Researcher: The target is a DUF1344 domain-containing protein from Alphaproteobacteria, and the site is mostly strands with an acidic loop. The binder is an antibody Fv, numbered sequentially along each chain.

Target: MKKLLATLAATGFLALSAQAAEVEGTVQSVDPAARMIVMEDGTAYTADGAVDLESLTVGSSVTLTVDDASGTVTAVDTGM

Starting design: VH: QVQLVQSGAEVKKPGSSVKVSCKASGGSSSIDDTSWVRQAPGQGLEWMGRIIWRFGITNYAQKFQGRVTITADKSTSTAYMELSSLRSEDTAVYYCARYNFYPRARVVAIAYWGQGTLVTVSS VL: DIQMTQSPSSVSASVGDRVTITCRASQGISKKLAWYQQTPGKAPKLLIYAASNLQSGVPSRFSGSGSGTDFTLTISSLQPEDFATYYCQQTSGRVHTFGPGTKVDIK

Structure prediction before any mutation:
Amino acid sequence: MKKLLATLAATGFLALSAQAAEVEGTVQSVDPAARMIVMEDGTAYTADGAVDLESLTVGSSVTLTVDDASGTVTAVDTGM
Amino acid sequence: QVQLVQSGAEVKKPGSSVKVSCKASGGSSSIDDTSWVRQAPGQGLEWMGRIIWRFGITNYAQKFQGRVTITADKSTSTAYMELSSLRSEDTAVYYCARYNFYPRARVVAIAYWGQGTLVTVSS
Amino acid sequence: DIQMTQSPSSVSASVGDRVTITCRASQGISKKLAWYQQTPGKAPKLLIYAASNLQSGVPSRFSGSGSGTDFTLTISSLQPEDFATYYCQQTSGRVHTFGPGTKVDIK
Repeated sequence: MKKLLATLAATGFLALSAQAAEVEGTVQSVDPAARMIVMEDGTAYTADGAVDLESLTVGSSVTLTVDDASGTVTAVDTGM
Repeated sequence: QVQLVQSGAEVKKPGSSVKVSCKASGGSSSIDDTSWVRQAPGQGLEWMGRIIWRFGITNYAQKFQGRVTITADKSTSTAYMELSSLRSEDTAVYYCARYNFYPRARVVAIAYWGQGTLVTVSS
Repeated sequence: DIQMTQSPSSVSASVGDRVTITCRASQGISKKLAWYQQTPGKAPKLLIYAASNLQSGVPSRFSGSGSGTDFTLTISSLQPEDFATYYCQQTSGRVHTFGPGTKVDIK
């Protein structure tokens, strides 16, 4: 369940993505070609196309929104 | 099924270095997150450090920073741990340990252990 | 580095007893905690990951709970093969600290 979202979905349709989990952590490495984010704890996630991986900074604290069904990162919140 | 086979026991003198190898066989290339854990006789488990092979990332416990070096050779599926400036309190069994990633739980945990390598440091 | 403590350091119990072991982290680690069993002379074995998830092949008498800083491993009905030392490990940051261990002796 990708994006479309963002705008309208700001309401009851984010409930559509309510089966997403939030993962807090610090970014240890990013591989834009493989679309992977490696967290300091050693976990690794594939990001969907909507996520701007090139803007992620190694060492930053983030909250990842992970789609439960696909296991992919659909959003990244740096809290800044 | 992944198997981790470590190099044999070693007897070392104080001040020297030791390098223990850990070869992975079977399974996939999921050997990307390997740690080293030691256990002195009658003592608990002590995490030393890890390497995430794909990215060349190493992290070391503060206690070992400056004395331990963890490397990996992906072409031979072998990880190495080198501990320098050995002292008698470094006498321990050294385990290589491989994490598994649990995607639904969003954690890693050590699912595979080598058989351990006894390193004895004595004069 | 995140410090881990365990309580008790040892316990003697009878077959059939309920045994509870606690683990505490010096700071919040969410549910990023694993439990291991080690019998003498052998490498450790994973029991529980993510605080409460039972590893495949582990008997259902083992269970885990907790989040944040306080965690519990419970053996609901102790068996003779459960004589071992139990370790928690946090995996929250770049250093993955073990607790000091809890030795379970069967009377």

Modeller: All structures and outcomes here are computed, so real binding may differ. Each step is compared with the reference, the best design so far. Binder residues are marked VH or VL; unmarked residues are the target's.

Researcher: What does VH p.Arg50Ile/VH p.Arg106Ala/VL p.His96Asn do?

Modeller: VH Arg50 and VL His96 hydrogen-bond to the backbones of Glu40 and Asp41, respectively. VH Arg106 lies against Ala21, Val23, Tyr45 and Val66 and forms a salt bridge with Asp68. Predicted binding is greatly reduced. No reliable pose emerges, perhaps because several anchors vanish together.

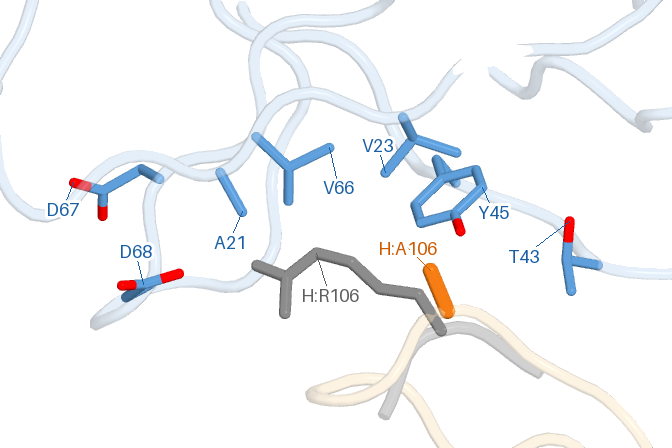
VH p.Arg106Ala is overlaid on the earlier pose, with the old side chain gray, the new orange, and target residues including Tyr45 and Asp68 blue. Throughout, dashed lines are the polar contacts of just the one model drawn; some don't hold up in repeat predictions, and the text doesn't count them.

Researcher: And VH p.Arg54Tyr/VH p.Phe55Gln?

Modeller: VH Arg54 grazes Ala34 and Met36, while VH Phe55 rests on Asp31 and Val38. The variant badly underperforms in silico and cannot be placed confidently. Glutamine may be a poor substitute for the ring's packing.

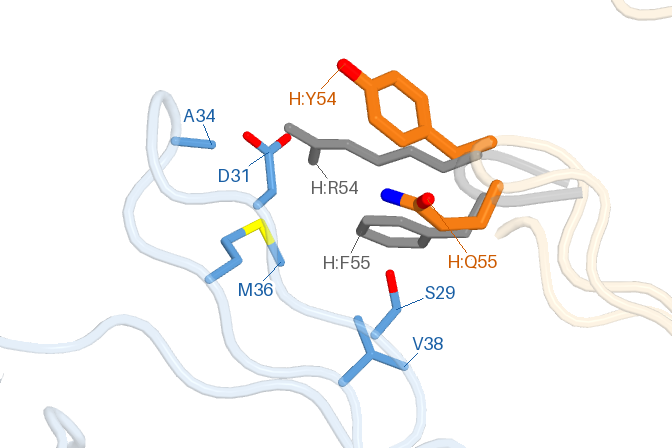
VH p.Arg54Tyr/VH p.Phe55Gln is overlaid on the earlier pose near Asp31, Met36 and Val38.

Researcher: What about VH p.Ile52Pro/VL p.Lys32Tyr?

Modeller: VH Ile52 brushes Val38 and Gly42, and VL Lys32 forms a salt bridge with Asp41. Predicted binding is sharply reduced, leaving the pose uncertain. Proline might distort CDR-H2, and tyrosine cannot supply the lost charge.

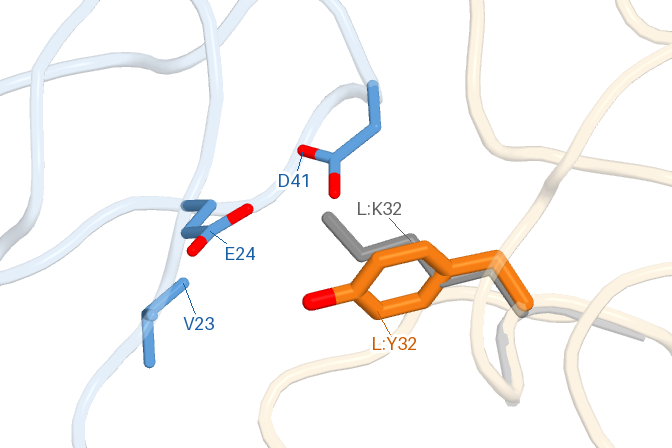
VL p.Lys32Tyr is superimposed on the earlier pose beside Glu24 and Asp41.

Researcher: How does VH p.Arg54Tyr/VH p.Pro103Lys fare?

Modeller: VH Arg54 only skims Ala34 and Met36, and VH Pro103 has no stable contact. This step outperforms in silico and becomes the reference. VH Tyr54 hydrogen-bonds to Asp31 and lies against it and Met36, while VH Lys103 finds no steady partner. VH Arg50 gains a hydrogen bond to Gln28, and VH Phe55 reaches Val30. Tyrosine's ring and hydroxyl plausibly suit this mixed surface, though its contribution is not isolated.

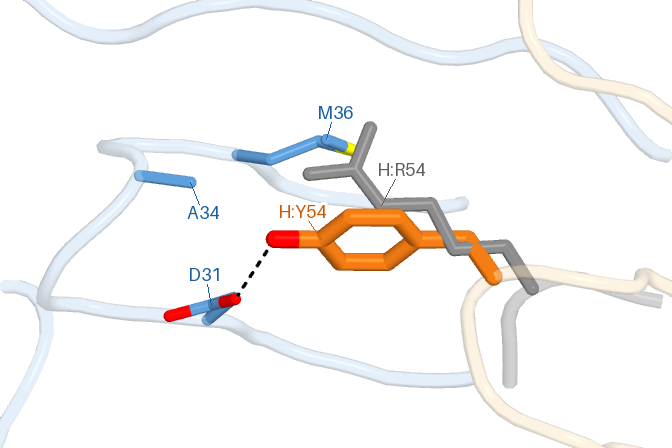
VH p.Arg54Tyr appears with Asp31, Ala34 and Met36.

Researcher: What follows from VH p.Phe101Tyr/VL p.Thr91Ser?

Modeller: VH Phe101 sits against Thr43, Ala44 and Tyr45, and VL Thr91 grazes Asp41. Predicted binding is reduced. VH Tyr101 hydrogen-bonds to the Ala44 backbone but leaves Tyr45, and VH Val108 loses Thr43. VL Ser91 still grazes Asp41, where VL Lys32 adds packing. The losses may outweigh the gains.

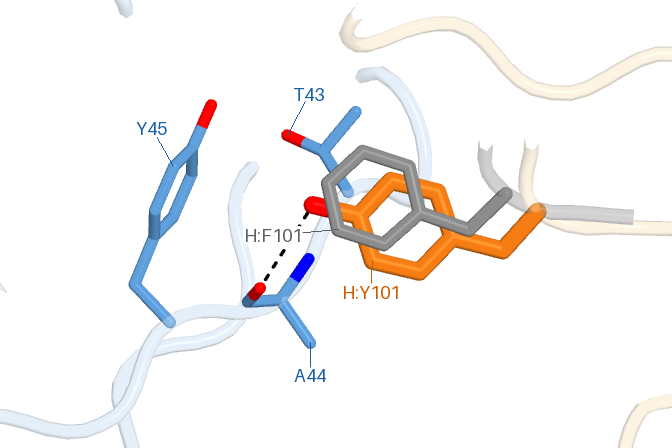
VH p.Phe101Tyr is shown beside Thr43, Ala44 and Tyr45.

Researcher: And VH p.Asp33Leu/VL p.Arg94Asn?

Modeller: VH Asp33 has no steady contact, whereas VL Arg94 forms a salt bridge with Glu40. Predicted binding is improved, and both mutations carry forward. VH Leu33 settles against Gly42, and VL Asn94 only brushes Gln28 and Glu40. Gln28 gains packing from VH Ile52 but loses its hydrogen bond with VH Asn59. Covering the exposed backbone at a glycine may be worth more than that salt bridge.

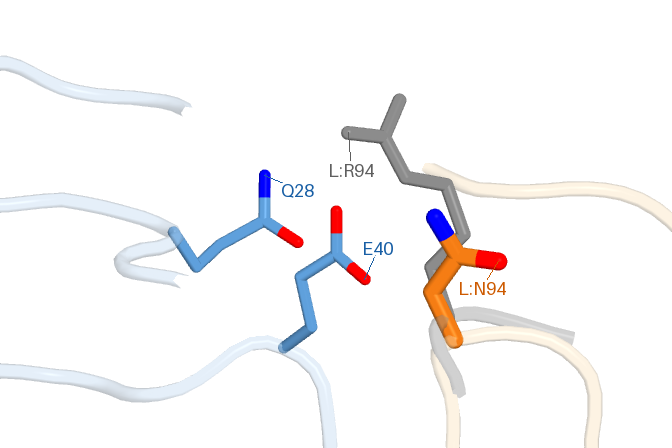
VL p.Arg94Asn is drawn with Gln28 and Glu40.

Researcher: What happens with VH p.Ile57Tyr/VH p.Phe101Arg?

Modeller: VH Ile57 rests on Gln28, and VH Phe101 spans Thr43 to Tyr45. The pair underperforms in silico. VH Tyr57 extends to Ser29 and Val58, and VH Arg101 hydrogen-bonds to the Gly42 backbone. However, the arginine misses Tyr45 and VH Ile31 loses Ala44, which could explain the decline.

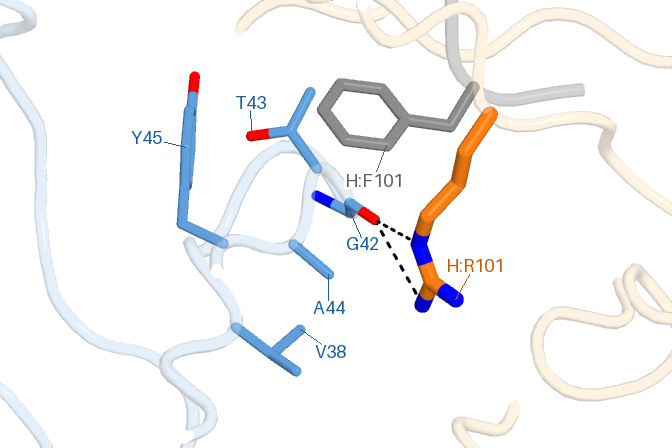
VH p.Phe101Arg appears alongside Gly42, Thr43, Ala44 and Tyr45.

Researcher: How about VH p.Phe101Asp/VH p.Arg106Phe?

Modeller: VH Phe101 covers that same stretch, and VH Arg106 now has just its salt bridge with Asp68. The variant outperforms in silico and takes over as the reference. VH Phe106 nestles against Ala21, Val23, Tyr45 and Val66, while VH Asp101 and VH Lys103 hydrogen-bond to the Ala44 backbone. Together they seem to match the surface better, with a ring on the hydrophobic patch and polar groups along the backbone.

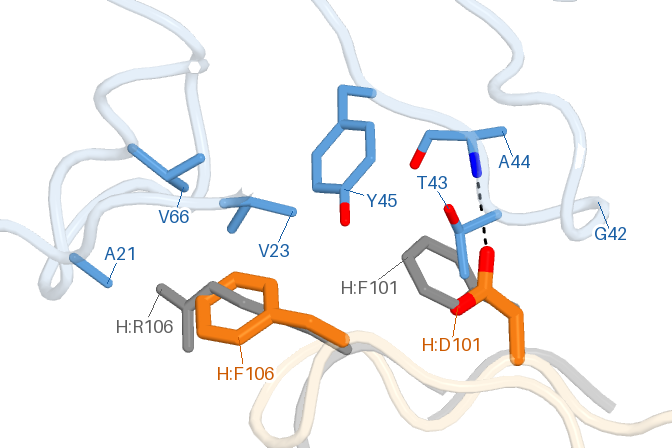
VH p.Phe101Asp/VH p.Arg106Phe is shown with Ala21, Val23, Ala44, Tyr45 and Val66.

Researcher: What does VH p.Tyr54Asn/VL p.Thr91Asn do?

Modeller: VH Tyr54 engages Asp31 and Met36, and VL Thr91 lightly touches Asp41. Predicted binding is heavily reduced, and no dependable pose results. Asparagine is probably too short to replace the ring, although the VL mutation may contribute.

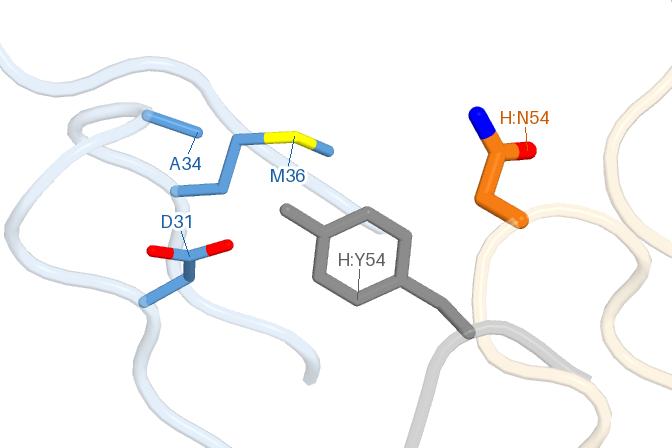
VH p.Tyr54Asn is drawn near Asp31, Ala34 and Met36.

Researcher: And VL p.Ser92His/VL p.Gly93His?

Modeller: Both original residues skim Asp41, and VL Gly93 also skims Glu40. Predicted binding is essentially unchanged, so the reference stays. VL His93 leans on Glu40 while VL His92 remains marginal, suggesting that extra bulk here adds little.

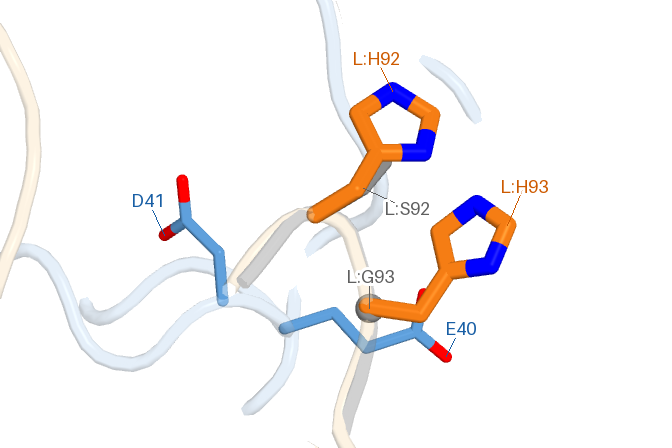
VL p.Ser92His/VL p.Gly93His appears beside Glu40 and Asp41.

Researcher: What comes of VH p.Arg50His/VH p.Ile57His/VL p.Lys32Tyr?

Modeller: VH Arg50 hydrogen-bonds to Gln28 and the Glu40 backbone, VH Ile57 contacts Gln28, and VL Lys32 pairs with Asp41. This step severely underperforms in silico, with no trustworthy placement. Removing positive charges beside the acidic loop is a likely cause.

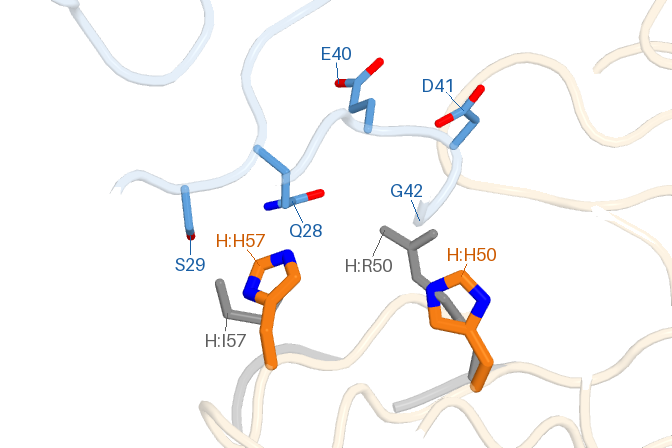
VH p.Arg50His/VH p.Ile57His is overlaid on the earlier pose near Gln28, Ser29 and Glu40.

Researcher: How does VH p.Asp32Asn/VH p.Tyr102Phe/VH p.Ala111Asp fare?

Modeller: None of the original residues touches the target consistently. Predicted binding is improved, and all three mutations join the reference. The replacements make no steady contacts either, so the interface leaves this gain unexplained.

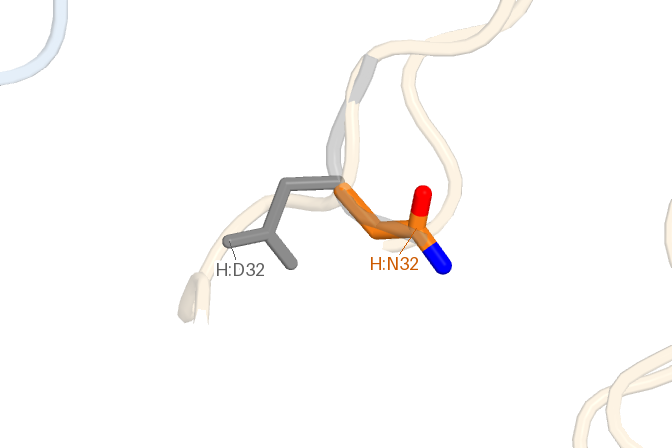
VH p.Asp32Asn is shown with no target residue near enough to draw.

Researcher: What about VH p.Phe106Arg/VL p.Asn94Arg?

Modeller: VH Phe106 covers the hydrophobic patch, and VL Asn94 brushes Gln28 and Glu40. With both starting arginines restored, predicted binding is greatly reduced. The salt bridges to Asp68 and Glu40 return, and VL His96 hydrogen-bonds to the Asp41 backbone, but VH Arg106 misses Tyr45 and Val66. Covering the patch appears to matter more than these charge pairs.

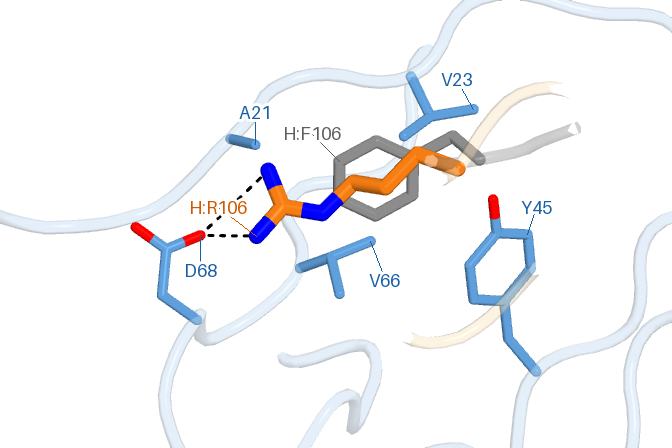
VH p.Phe106Arg appears with Ala21, Val23, Tyr45, Val66 and Asp68.

Researcher: And VH p.Phe55Ala/VH p.Val108Arg?

Modeller: VH Phe55 lies across Ser29, Val30, Asp31, Met36 and Val38, and VH Val108 meets Gly42 and Thr43. In silico, the variant underperforms by a wide margin, and its pose is unresolved. Alanine probably leaves a gap, while arginine may crowd a close fit.

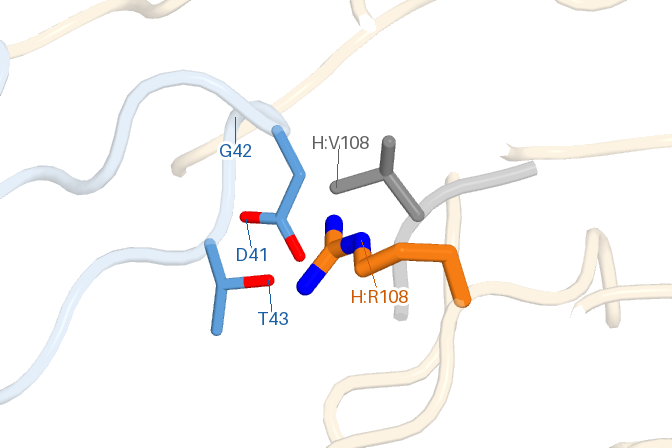
VH p.Val108Arg is drawn beside Asp41, Gly42 and Thr43.

Researcher: What happens with VH p.Leu33Gln/VH p.Tyr54Arg/VL p.Thr91Lys?

Modeller: VH Leu33 covers Gly42, VH Tyr54 engages Asp31 and Met36, and VL Thr91 grazes Asp41. Predicted binding is steeply reduced. VH Arg54 keeps Met36 but loses Asp31 despite their opposite charges, and VH Gln33 and VL Lys91 merely skim the acidic loop. Although VL His96 gains packing against Asp41, VH Lys103 loses its Ala44 hydrogen bond and VH Val108 leaves Gly42. The cost probably comes from several places.

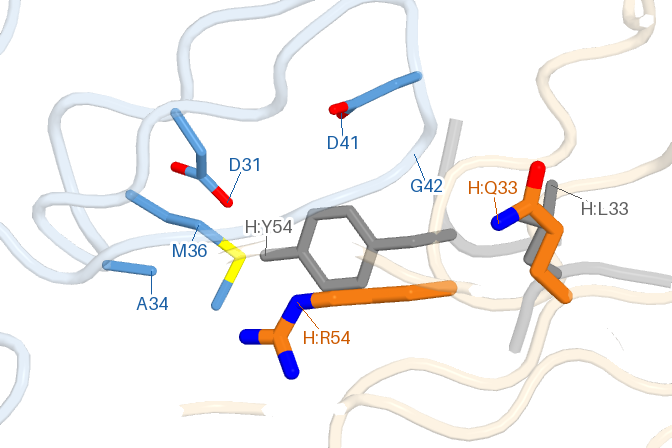
VH p.Leu33Gln/VH p.Tyr54Arg is shown with Asp31, Met36, Asp41 and Gly42.

Researcher: How about VH p.Phe55Tyr/VH p.Asn59Pro/VL p.Ser92Thr?

Modeller: VH Phe55 has its broad footprint around Met36 and Val38, while VH Asn59 brushes Gln28 and VL Ser92 brushes Asp41. The combination strongly underperforms in silico and yields no convincing pose. The added hydroxyl may fit poorly, or proline may disturb the binder's backbone; the effects cannot be separated.

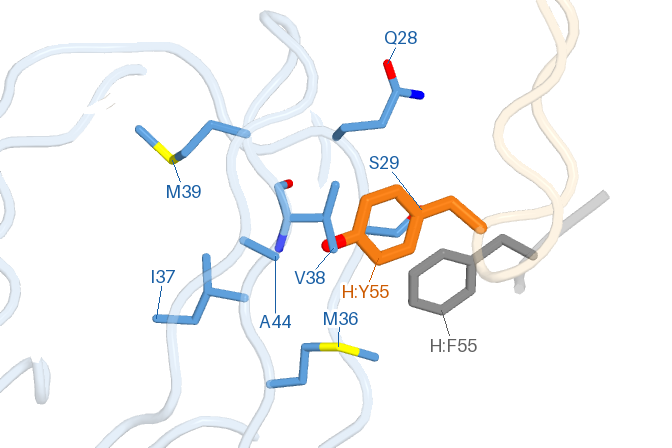
VH p.Phe55Tyr is superimposed on the earlier pose near Ser29, Met36 and Val38.

Researcher: What does VH p.Ile57His/VL p.Asn94Tyr do?

Modeller: VH Ile57 rests on Gln28, and VL Asn94 lightly touches Gln28 and Glu40. Predicted binding is reduced. VH His57 hydrogen-bonds to Ser29, VL Tyr94 lies against Gln28 and Glu40, and VH Asn59 regains its bond to Gln28. Yet VH Ile31 loses Met36 and VH Ile52 loses Gln28, so the new contacts may displace more useful packing.

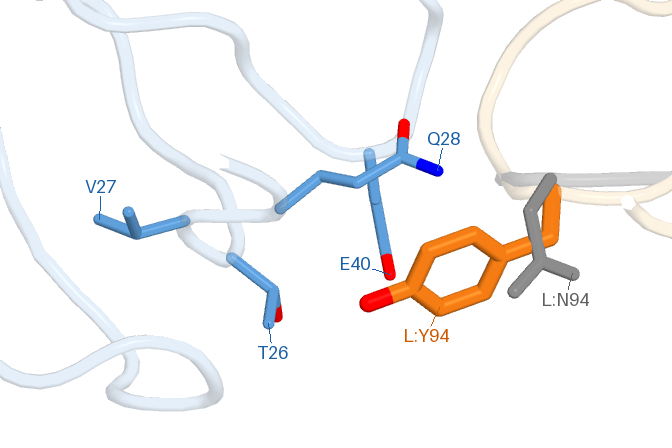
VL p.Asn94Tyr appears near Gln28 and Glu40.

Researcher: Which design comes out best overall?

Modeller: The reference formed by adding VH p.Asp32Asn/VH p.Tyr102Phe/VH p.Ala111Asp, which also carries VH Leu33, VH Tyr54, VH Asp101, VH Lys103, VH Phe106 and VL Asn94. It far outperforms the start in silico, and its interface is confidently predicted.

Final design: VH: QVQLVQSGAEVKKPGSSVKVSCKASGGSSSINLTSWVRQAPGQGLEWMGRIIWYFGITNYAQKFQGRVTITADKSTSTAYMELSSLRSEDTAVYYCARYNDFKRAFVVAIDYWGQGTLVTVSS VL: DIQMTQSPSSVSASVGDRVTITCRASQGISKKLAWYQQTPGKAPKLLIYAASNLQSGVPSRFSGSGSGTDFTLTISSLQPEDFATYYCQQTSGNVHTFGPGTKVDIK

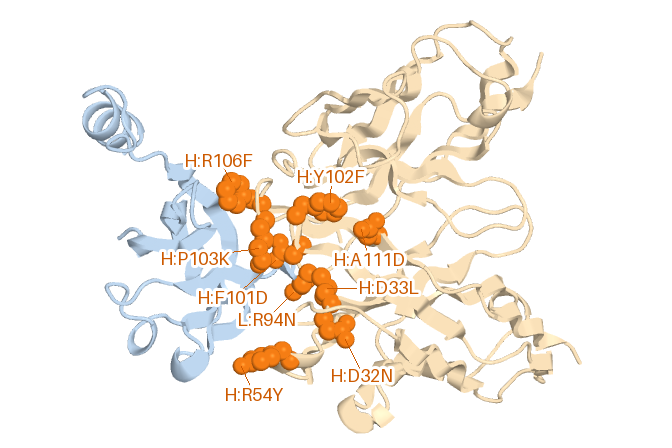
The whole final complex shows the target in pale blue and the binder in pale orange, with side chains changed from the start as orange spheres.

Researcher: So what does this target want from a binder?

Modeller: Mutations come in groups, so individual roles are inferred. The predictions favor aromatic anchors: VH Phe106 on Ala21, Val23, Tyr45 and Val66, VH Phe55 around Met36 and Val38, and VH Tyr54 hydrogen-bonding to Asp31. Aliphatic side chains fill in, with VH Leu33 and VH Val108 over Gly42, VH Ile31 on Met36, Val38 and Ala44, and VH Ile52 and VH Ile57 against Gln28. They also favor keeping the positive VH Arg50 and VL Lys32 at the acidic loop, and polar VH Asp101 and VH Lys103 along the Ala44 backbone.

They disfavor shrinking the aromatic anchors, putting proline into CDR-H2, and bringing arginine to VH positions 54, 106 or 108. An added salt bridge or hydrogen bond is generally not expected to help when it leaves a hydrophobic surface uncovered.